The target is a LytTR family transcriptional regulator from Bacillota, possibly a single domain of it: MDVRIQFIEDDKLGDDIEITVRAAERNKRAKKLLAALSNHSNQLTLSQLFQEKYHLNASRIILIMRDGRYVTAKTAEGDYTIKDALARVEELLDPAWFVRISQSEIINLKYLKKWDFVGGGIIKVKMEHDIVSYASRRYAKKIHEMFLKRRAKR

The starting design is a 65-residue minibinder: MKVEIQPFFDSYIIFLKKDDGNLLPLIAALSLEEAEEIKKSFEKNLELTPEELMERANEVVKKYQ

Folding the sequences together gives this model.
């Protein structure tokens, strides 16, 4: 079993990249590869826009919080100030991974360490690097509805 | 990796428990029976990465709507 990779220069593509997957059939391995490529393509587009505007790769963001007039993206390497409203930042991020948990916070599920239902409709979340946040009752209910929309078997 | 079910409001949330012990919420179900069916479906696909399982859970493919 091999995946053979060939790089072909084609100046007619300009800055575009074309990927062709050839397989005898659409088997499990081919489906897995196609899903990974599709997911990365969408994520790279959003990540490129975010990176160009804020000089920050979204994949490194653990959470984003509004603290008074500032919006701060927290990463393992430090904090980045974002000069934009939290709602506008949210629009540039992949909603599969970035979830708004309150009026002031967005978390990246990639860095989620623990998820506790602490009563009263509140969710306590622990992120990597000892960051703890809470989803308020209102937002916990919105998150609940979001997960109900993700019913399997498609 | 493992798949776990926890009560969540008046429903159930299905988590992926990753090898590092971290939890990734994937989807919710209205009944325990539905949650167990969903758990079995994800368990059949554990060769997929956590990112691929999240994509499956997010219902992003419009052709299934």
């Amino acid at each position: 079993m091999d995946v053979r990779i060939q790089f072909i220069e084609d100046d007619k593509l300009g800055d575009d990249i074309e990927i062709t997957v050839r397989a005898a059939e659409r088997n499990k391995r081919a489906k897995k590869l196609l899903a990974a490529l599709s997911n990365h393509s969408n994520q790279l587009t959003l990540s490129q826009l975010f990176q160009e505007k804020y000089h920050l790769n979204a994949s490194r963001i653990i959470l984003i919080m509004r603290d008074g007039r500032y919006v701060t993206a927290k990463t393992a390497e430090g904090d980045y100030t974002i000069k934009d409203a939290l709602a506008r930042v949210e629009e540039l991020l992949d909603p599969a991974w970035f979830v708004r948990i309150s009026q002031s916070e967005i978390i990246n599920l990639k860095y989620l360490k623990k998820w506790d239902f602490v009563g009263g409709g509140i969710i306590k979340v622990k992120m990597e690097h000892d960051i703890v946040s809470y989803a308020s009752r209102r937002y916990a209910k919105k998150i609940h509805e979001m997960f109900l929309k993700r019913r399997a078997k498609r | 990796m493992k798949v776990e079910i926890q009560p969540f409001f008046d429903s159930y949330i299905i988590f992926l428990k990753k090898d590092d012990g971290n939890l990734l919420p994937l989807i919710a179900a209205l009944s325990l029976e539905e949650a167990e069916e969903i758990k079995k479906s994800f368990e059949k696909n554990l060769e997929l990465t956590p990112e691929e399982l999240m994509e499956r859970a997010n219902e992003v493919v419009k052709k299934y709507q």

The site combines a target helix carrying H144, F147, R150 and R151 with strand residues K113, W115 and F117 and loop residues W97, L109 and L112. It is thus an aromatic, greasy surface with many basic side chains alongside. The binder meets it with three strands, adjoining loops and parts of two helices. Every structure and outcome here is predicted, and none has been measured.

## A29L

Leucine replaces A29 in the binder's third strand, and the mutant scores far above the starting design. The alanine has no consistent partner, whereas leucine lies against target R151, whose long aliphatic stem can accommodate a hydrophobic neighbour. Hydrogen bonds also appear at binder F8, D20 and N22, so the gain may reflect a wider resettling of the interface. This becomes the working design.

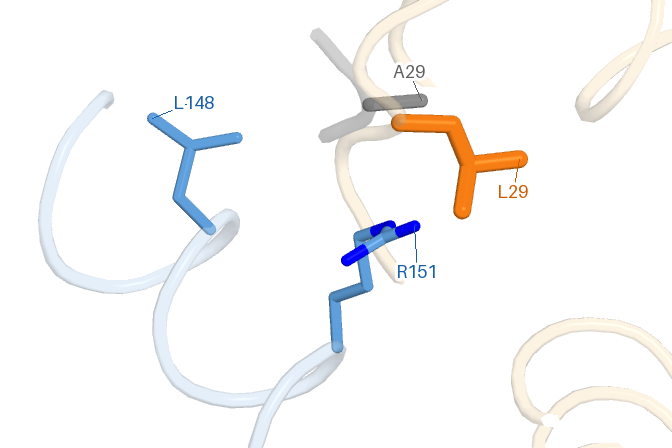
A29L beside target L148 and R151, with the old side chain gray, the new one orange and target residues blue. In every panel, a dashed line is a polar contact in that particular model; the text follows the consensus of the predictions, so the two can differ.

## F15M and E34D

With F15M in the second strand and E34D in the first helix, predicted affinity is much lower. Methionine still touches target W115, as the phenylalanine does, but aspartate loses the salt bridge between E34 and target R151, plausibly because it is a carbon shorter. Binder L29 also leaves R151. Neither edit is tested alone, and both are dropped.

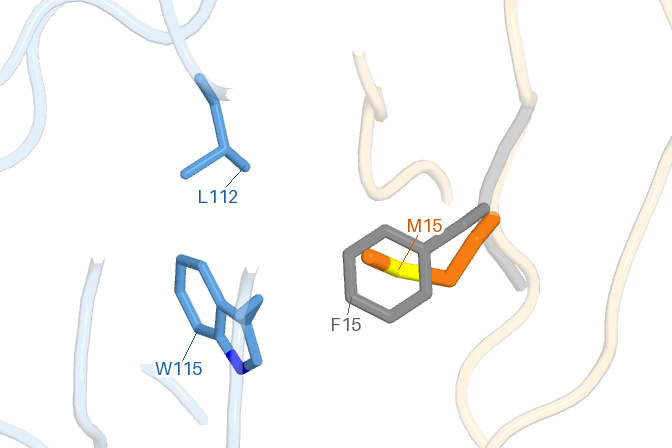
F15M with target L112 and W115.

## P25E

Putting glutamate in place of P25, in the third strand, scores far below the working design. The proline nestles among target L109, L112, W115 and F147. Glutamate only grazes W97 and R154, and the binder shifts on the site. The likely trouble is the cost of burying a charge in that hydrophobic cluster, and proline stays.

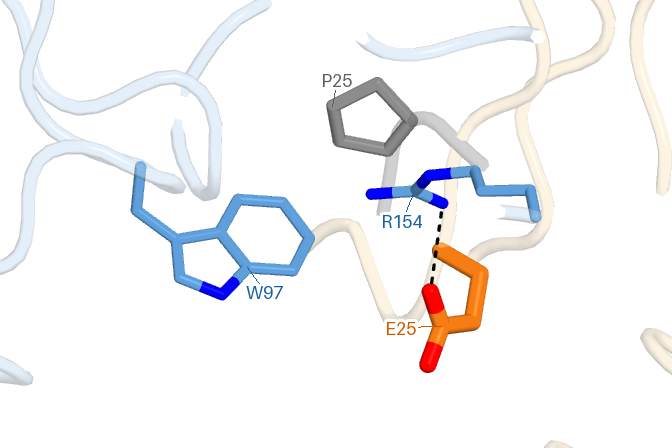
P25E near target W97 and R154, with the old binder laid onto the new pose.

## N58Q

Predicted affinity is higher with N58Q, in the second helix. In the working design, the asparagine just brushes target R150, R151 and K153. Glutamine hydrogen-bonds to the backbone of R150 and rests against K153, so its extra methylene seems to supply the needed reach. The working design now carries A29L and N58Q.

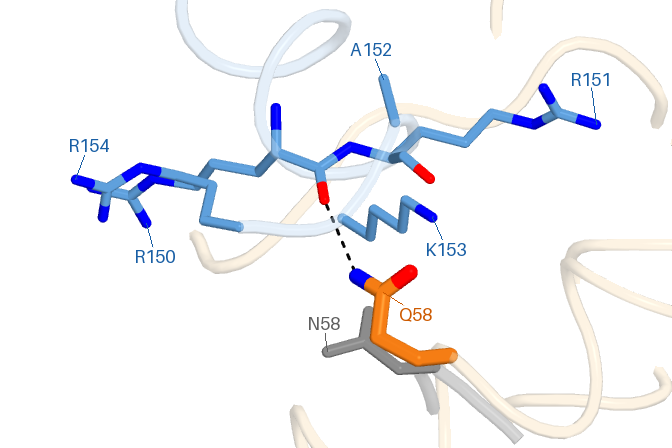
N58Q alongside the target stretch from R150 to R154.

## K63R

The conservative edit K63R, near the end of the second helix, scores far below the working design and is discarded. Neither side chain engages the target consistently. Elsewhere, binder D20 and N22 lose hydrogen bonds to target K113 and K110, but the contacts do not explain how this edit would cause that.

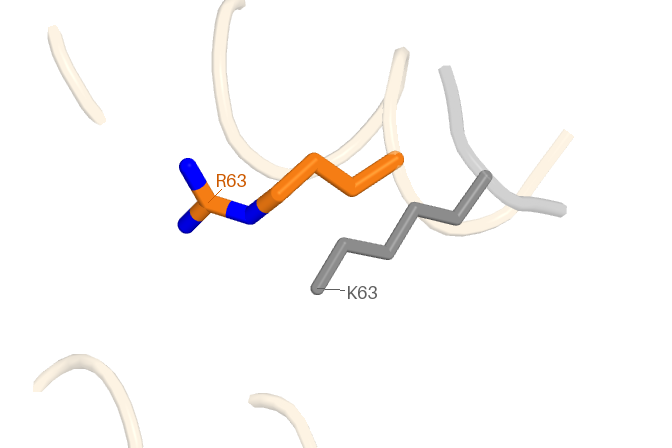
K63R, with the old binder laid onto the new pose and no target residue near enough to draw.

## F8D, F9G and L26A

This mutant combines F8D in the first strand, F9G in the following loop and L26A in the third strand, and its predicted affinity is far lower. In the working design, F8 sits against target F117, I123, I143 and H144, and F9 against A140, K141 and H144. L26 makes a backbone hydrogen bond with target R150.

The mutant cannot be placed reliably, so there are no new contacts to read. Stripping two aromatic rings from a largely hydrophobic patch is a plausible cause, though the three edits cannot be separated. None is kept.

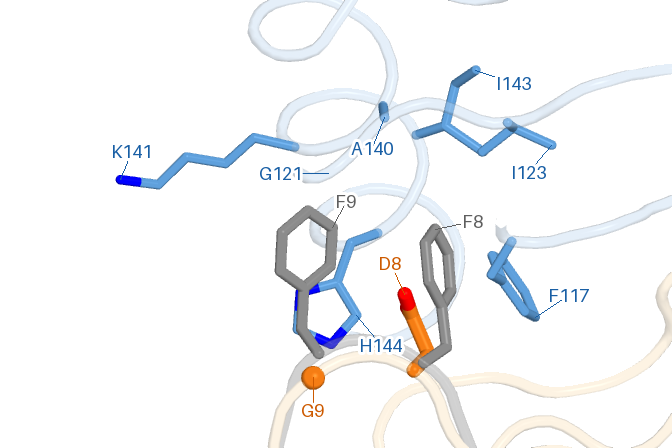
F8D and F9G laid onto the earlier pose, among target F117, I123, A140, K141, I143 and H144.

## I27F and E34Y

Together, I27F in the third strand and E34Y in the first helix score far below the working design. Phenylalanine keeps the isoleucine's contacts with target R150 and R151, while tyrosine gives up the R151 salt bridge and finds no lasting replacement. Binder Q58 also loses its bond to the R150 backbone. The missing charge pair is again a suspect, although added bulk at position 27 may contribute. The working design is unchanged.

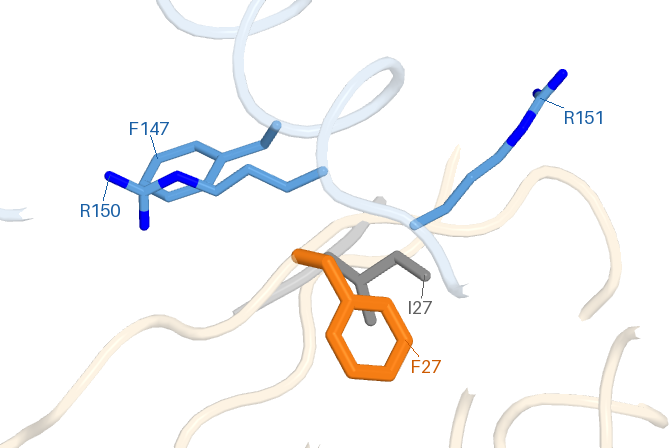
I27F with target F147, R150 and R151.

## F9G and Q58D

Predicted affinity is much lower when F9G is paired with Q58D, and neither is retained. No trustworthy pose emerges. Glycine removes the ring that covers target A140, K141 and H144, and may loosen the loop. Aspartate is shorter than glutamine and lacks the amide that can donate a hydrogen bond to the target backbone at R150. Both mutants containing F9G lack a clear pose, which points to F9 without isolating it.

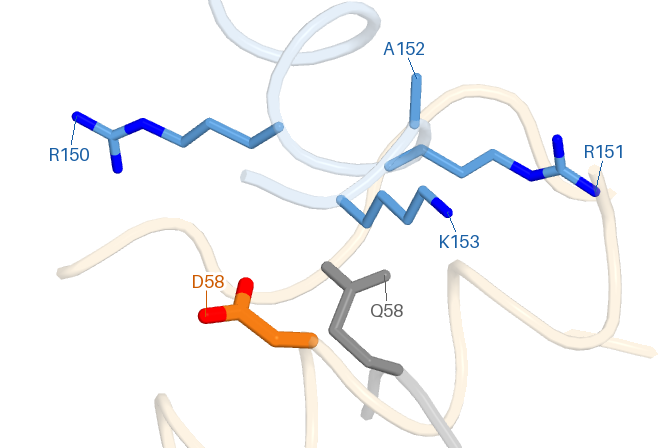
Q58D laid onto the earlier pose, beside target R150, R151, A152 and K153.

## D20N and E55K

The pair D20N, in the loop before the third strand, and E55K, in the second helix, scores above the working design. The contacts offer no explanation: position 20 keeps its backbone hydrogen bond with target K113, and position 55 has no regular partner either way. In the starting design D20 lies near target E128, so removing its charge might ease some repulsion. Both edits are carried forward.

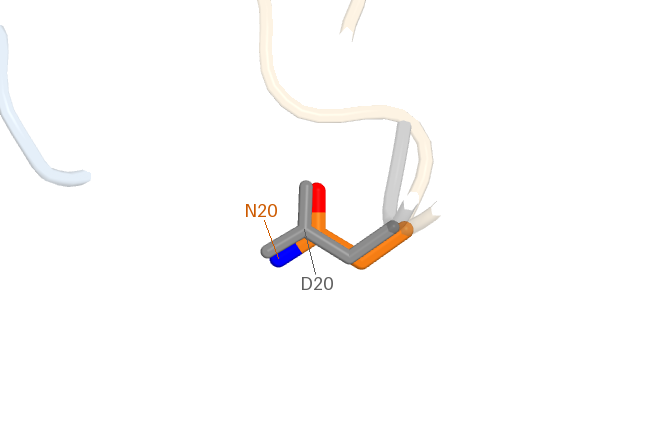
D20N, with no target residue close enough to be drawn.

## L29A, K55E and K62A

Two reversions, L29A and K55E, come with K62A in the second helix, and predicted affinity is higher. Alanine 29 only skims target R151, where leucine makes fuller contact, and positions 55 and 62 stay off the interface. The third strand gains elsewhere: binder L24 meets target K110, L26 meets W97, and P25 forms a backbone hydrogen bond with R150.

No single edit can take the credit, but L29 and K55 are evidently dispensable in this combination. The mutant becomes the working design, differing from the start by D20N, N58Q and K62A.

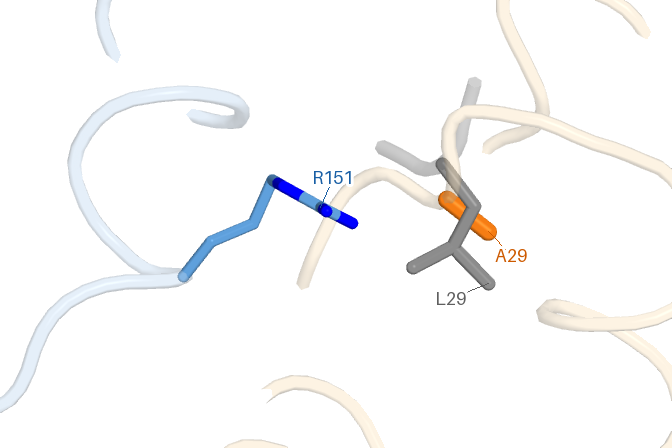
L29A next to target R151.

## F15Y and E34F

A mutant carrying F15Y and E34F scores far below the working design and is set aside. Tyrosine trades nonpolar contact with target W115 for a hydrogen bond to it. Phenylalanine 34 lies against target A152, K153 and R154 but cannot replace the charge pairing with R151. All three substitutions of E34 lose that bridge and fare badly, which suggests that it matters, although each comes with a second edit.

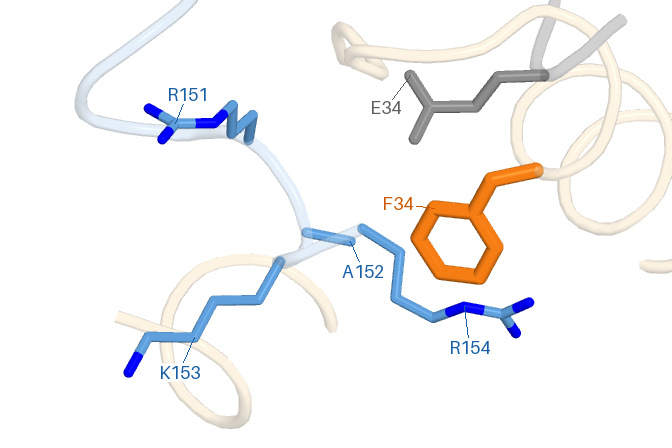
E34F with target R151, A152, K153 and R154.

## Q58L

With Q58L alone, predicted affinity is lower. In the working design, glutamine hydrogen-bonds to the target backbone at R150 and A152 and touches R151 and K153. Leucine keeps only the R151 contact, and the main-chain bond between binder A28 and target F147 also goes. Exposed backbone apparently suits a polar partner with enough reach, and glutamine stays.

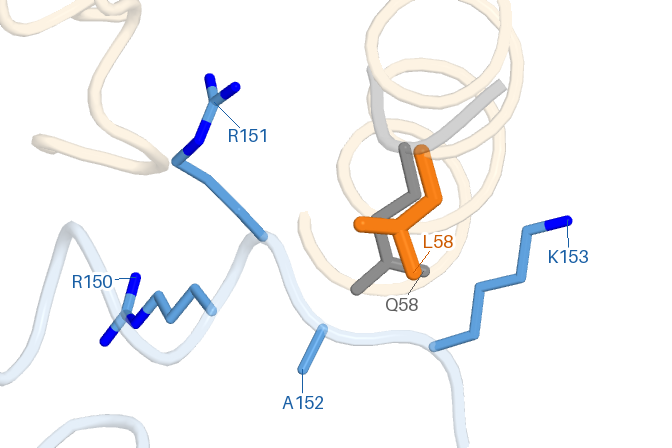
Q58L beside target R150, R151, A152 and K153.

## L23A

Trimming L23 to alanine, in the third strand, scores about level with the working design. This residue bonds to target L112 backbone to backbone, and alanine does the same, so the larger side chain seems to add little. The working design keeps its leucine.

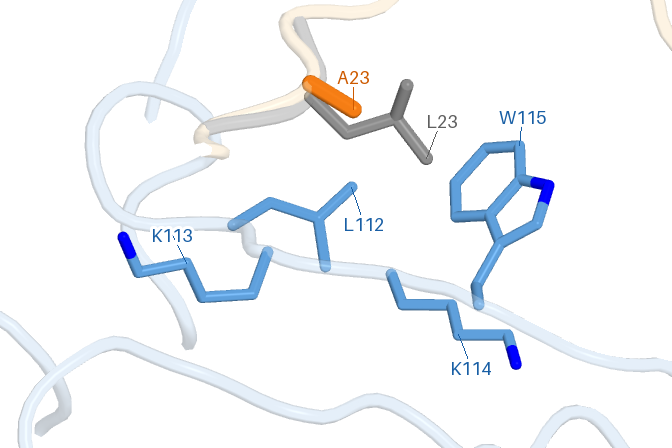
L23A alongside target L112, K113, K114 and W115.

## P25N

The P25N mutant scores below the working design and is not kept. Asparagine hydrogen-bonds to target R150 but abandons the proline's contacts with L109, L112 and F147. Binder N20 and N22 also lose their bonds to target K113. As with glutamate, though less severely, a polar side chain appears to be a poor exchange for the compact nonpolar ring.

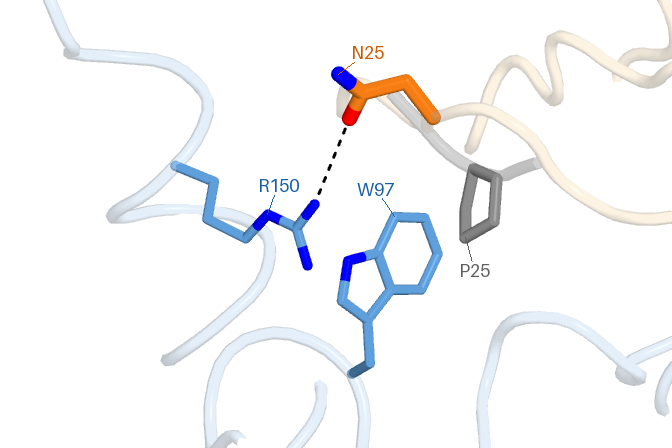
P25N near target W97 and R150, with the old binder laid onto the new pose.

## N20E

Predicted affinity is lower for N20E. The backbone hydrogen bond with target K113 gives way to a glancing contact. Aspartate and asparagine can both support that bond, so charge alone does not account for its loss, and the longer side chain may suit this loop less well. Asparagine remains.

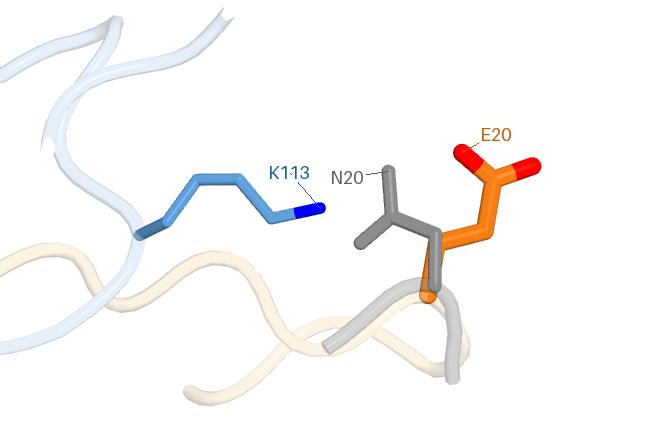
N20E with target K113.

## I13V

Shortening I13 to valine, in the second strand, scores below the working design. Both residues touch target F147, but binder F9 loses contact with target F117, and S11 no longer rests against H144. The missing carbon may leave this part of the sheet less snugly seated. Isoleucine is retained.

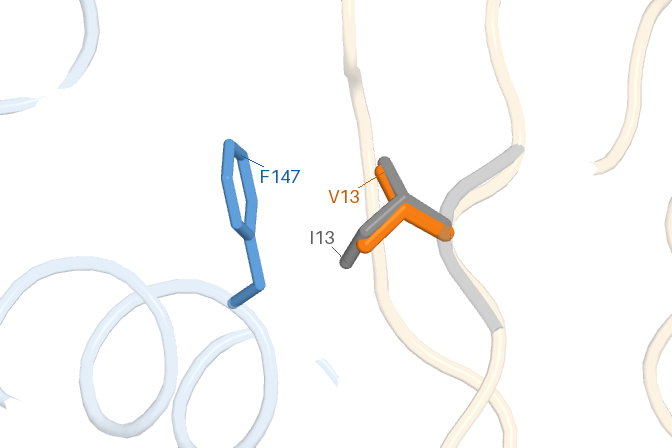
I13V beside target F147.

## The final design

The best design is the one reached with L29A, K55E and K62A. Its net edits are D20N, N58Q and K62A, it scores far above the start, and its interface is predicted with confidence.

Its sequence is: MKVEIQPFFDSYIIFLKKDNGNLLPLIAALSLEEAEEIKKSFEKNLELTPEELMERAQEVVAKYQ

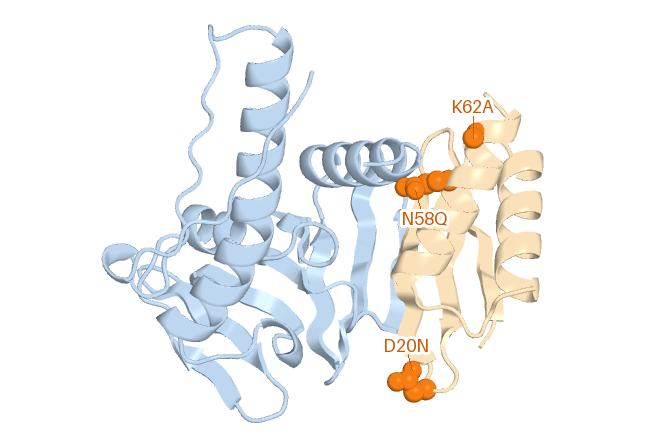
The whole final complex, with the target pale blue, the binder pale orange and side chains that differ from the start as orange spheres.

## What this target wants

The predictions favor nonpolar cover for the target's hydrophobic surface. Binder F8 and F9 supply aromatic rings around target F117 and H144, and F15 meets W115, although none of these is edited alone. Single edits support isoleucine over valine at position 13, against target F147, and proline at 25, among L109, L112 and F147. The binder's third strand adds backbone hydrogen bonds, and at position 23 alanine serves about as well as leucine.

Around this core, the predictions favor polar side chains of particular lengths: glutamine at 58 to reach the target backbone at R150 and A152, asparagine over glutamate at 20 beside K113, and probably glutamate at 34 to pair with R151. They disfavor polar replacements for P25, leucine at 58, and combinations that remove the F9 ring or the E34 salt bridge. Even positions away from the interface deserve care, since K63R alone sharply lowers predicted affinity.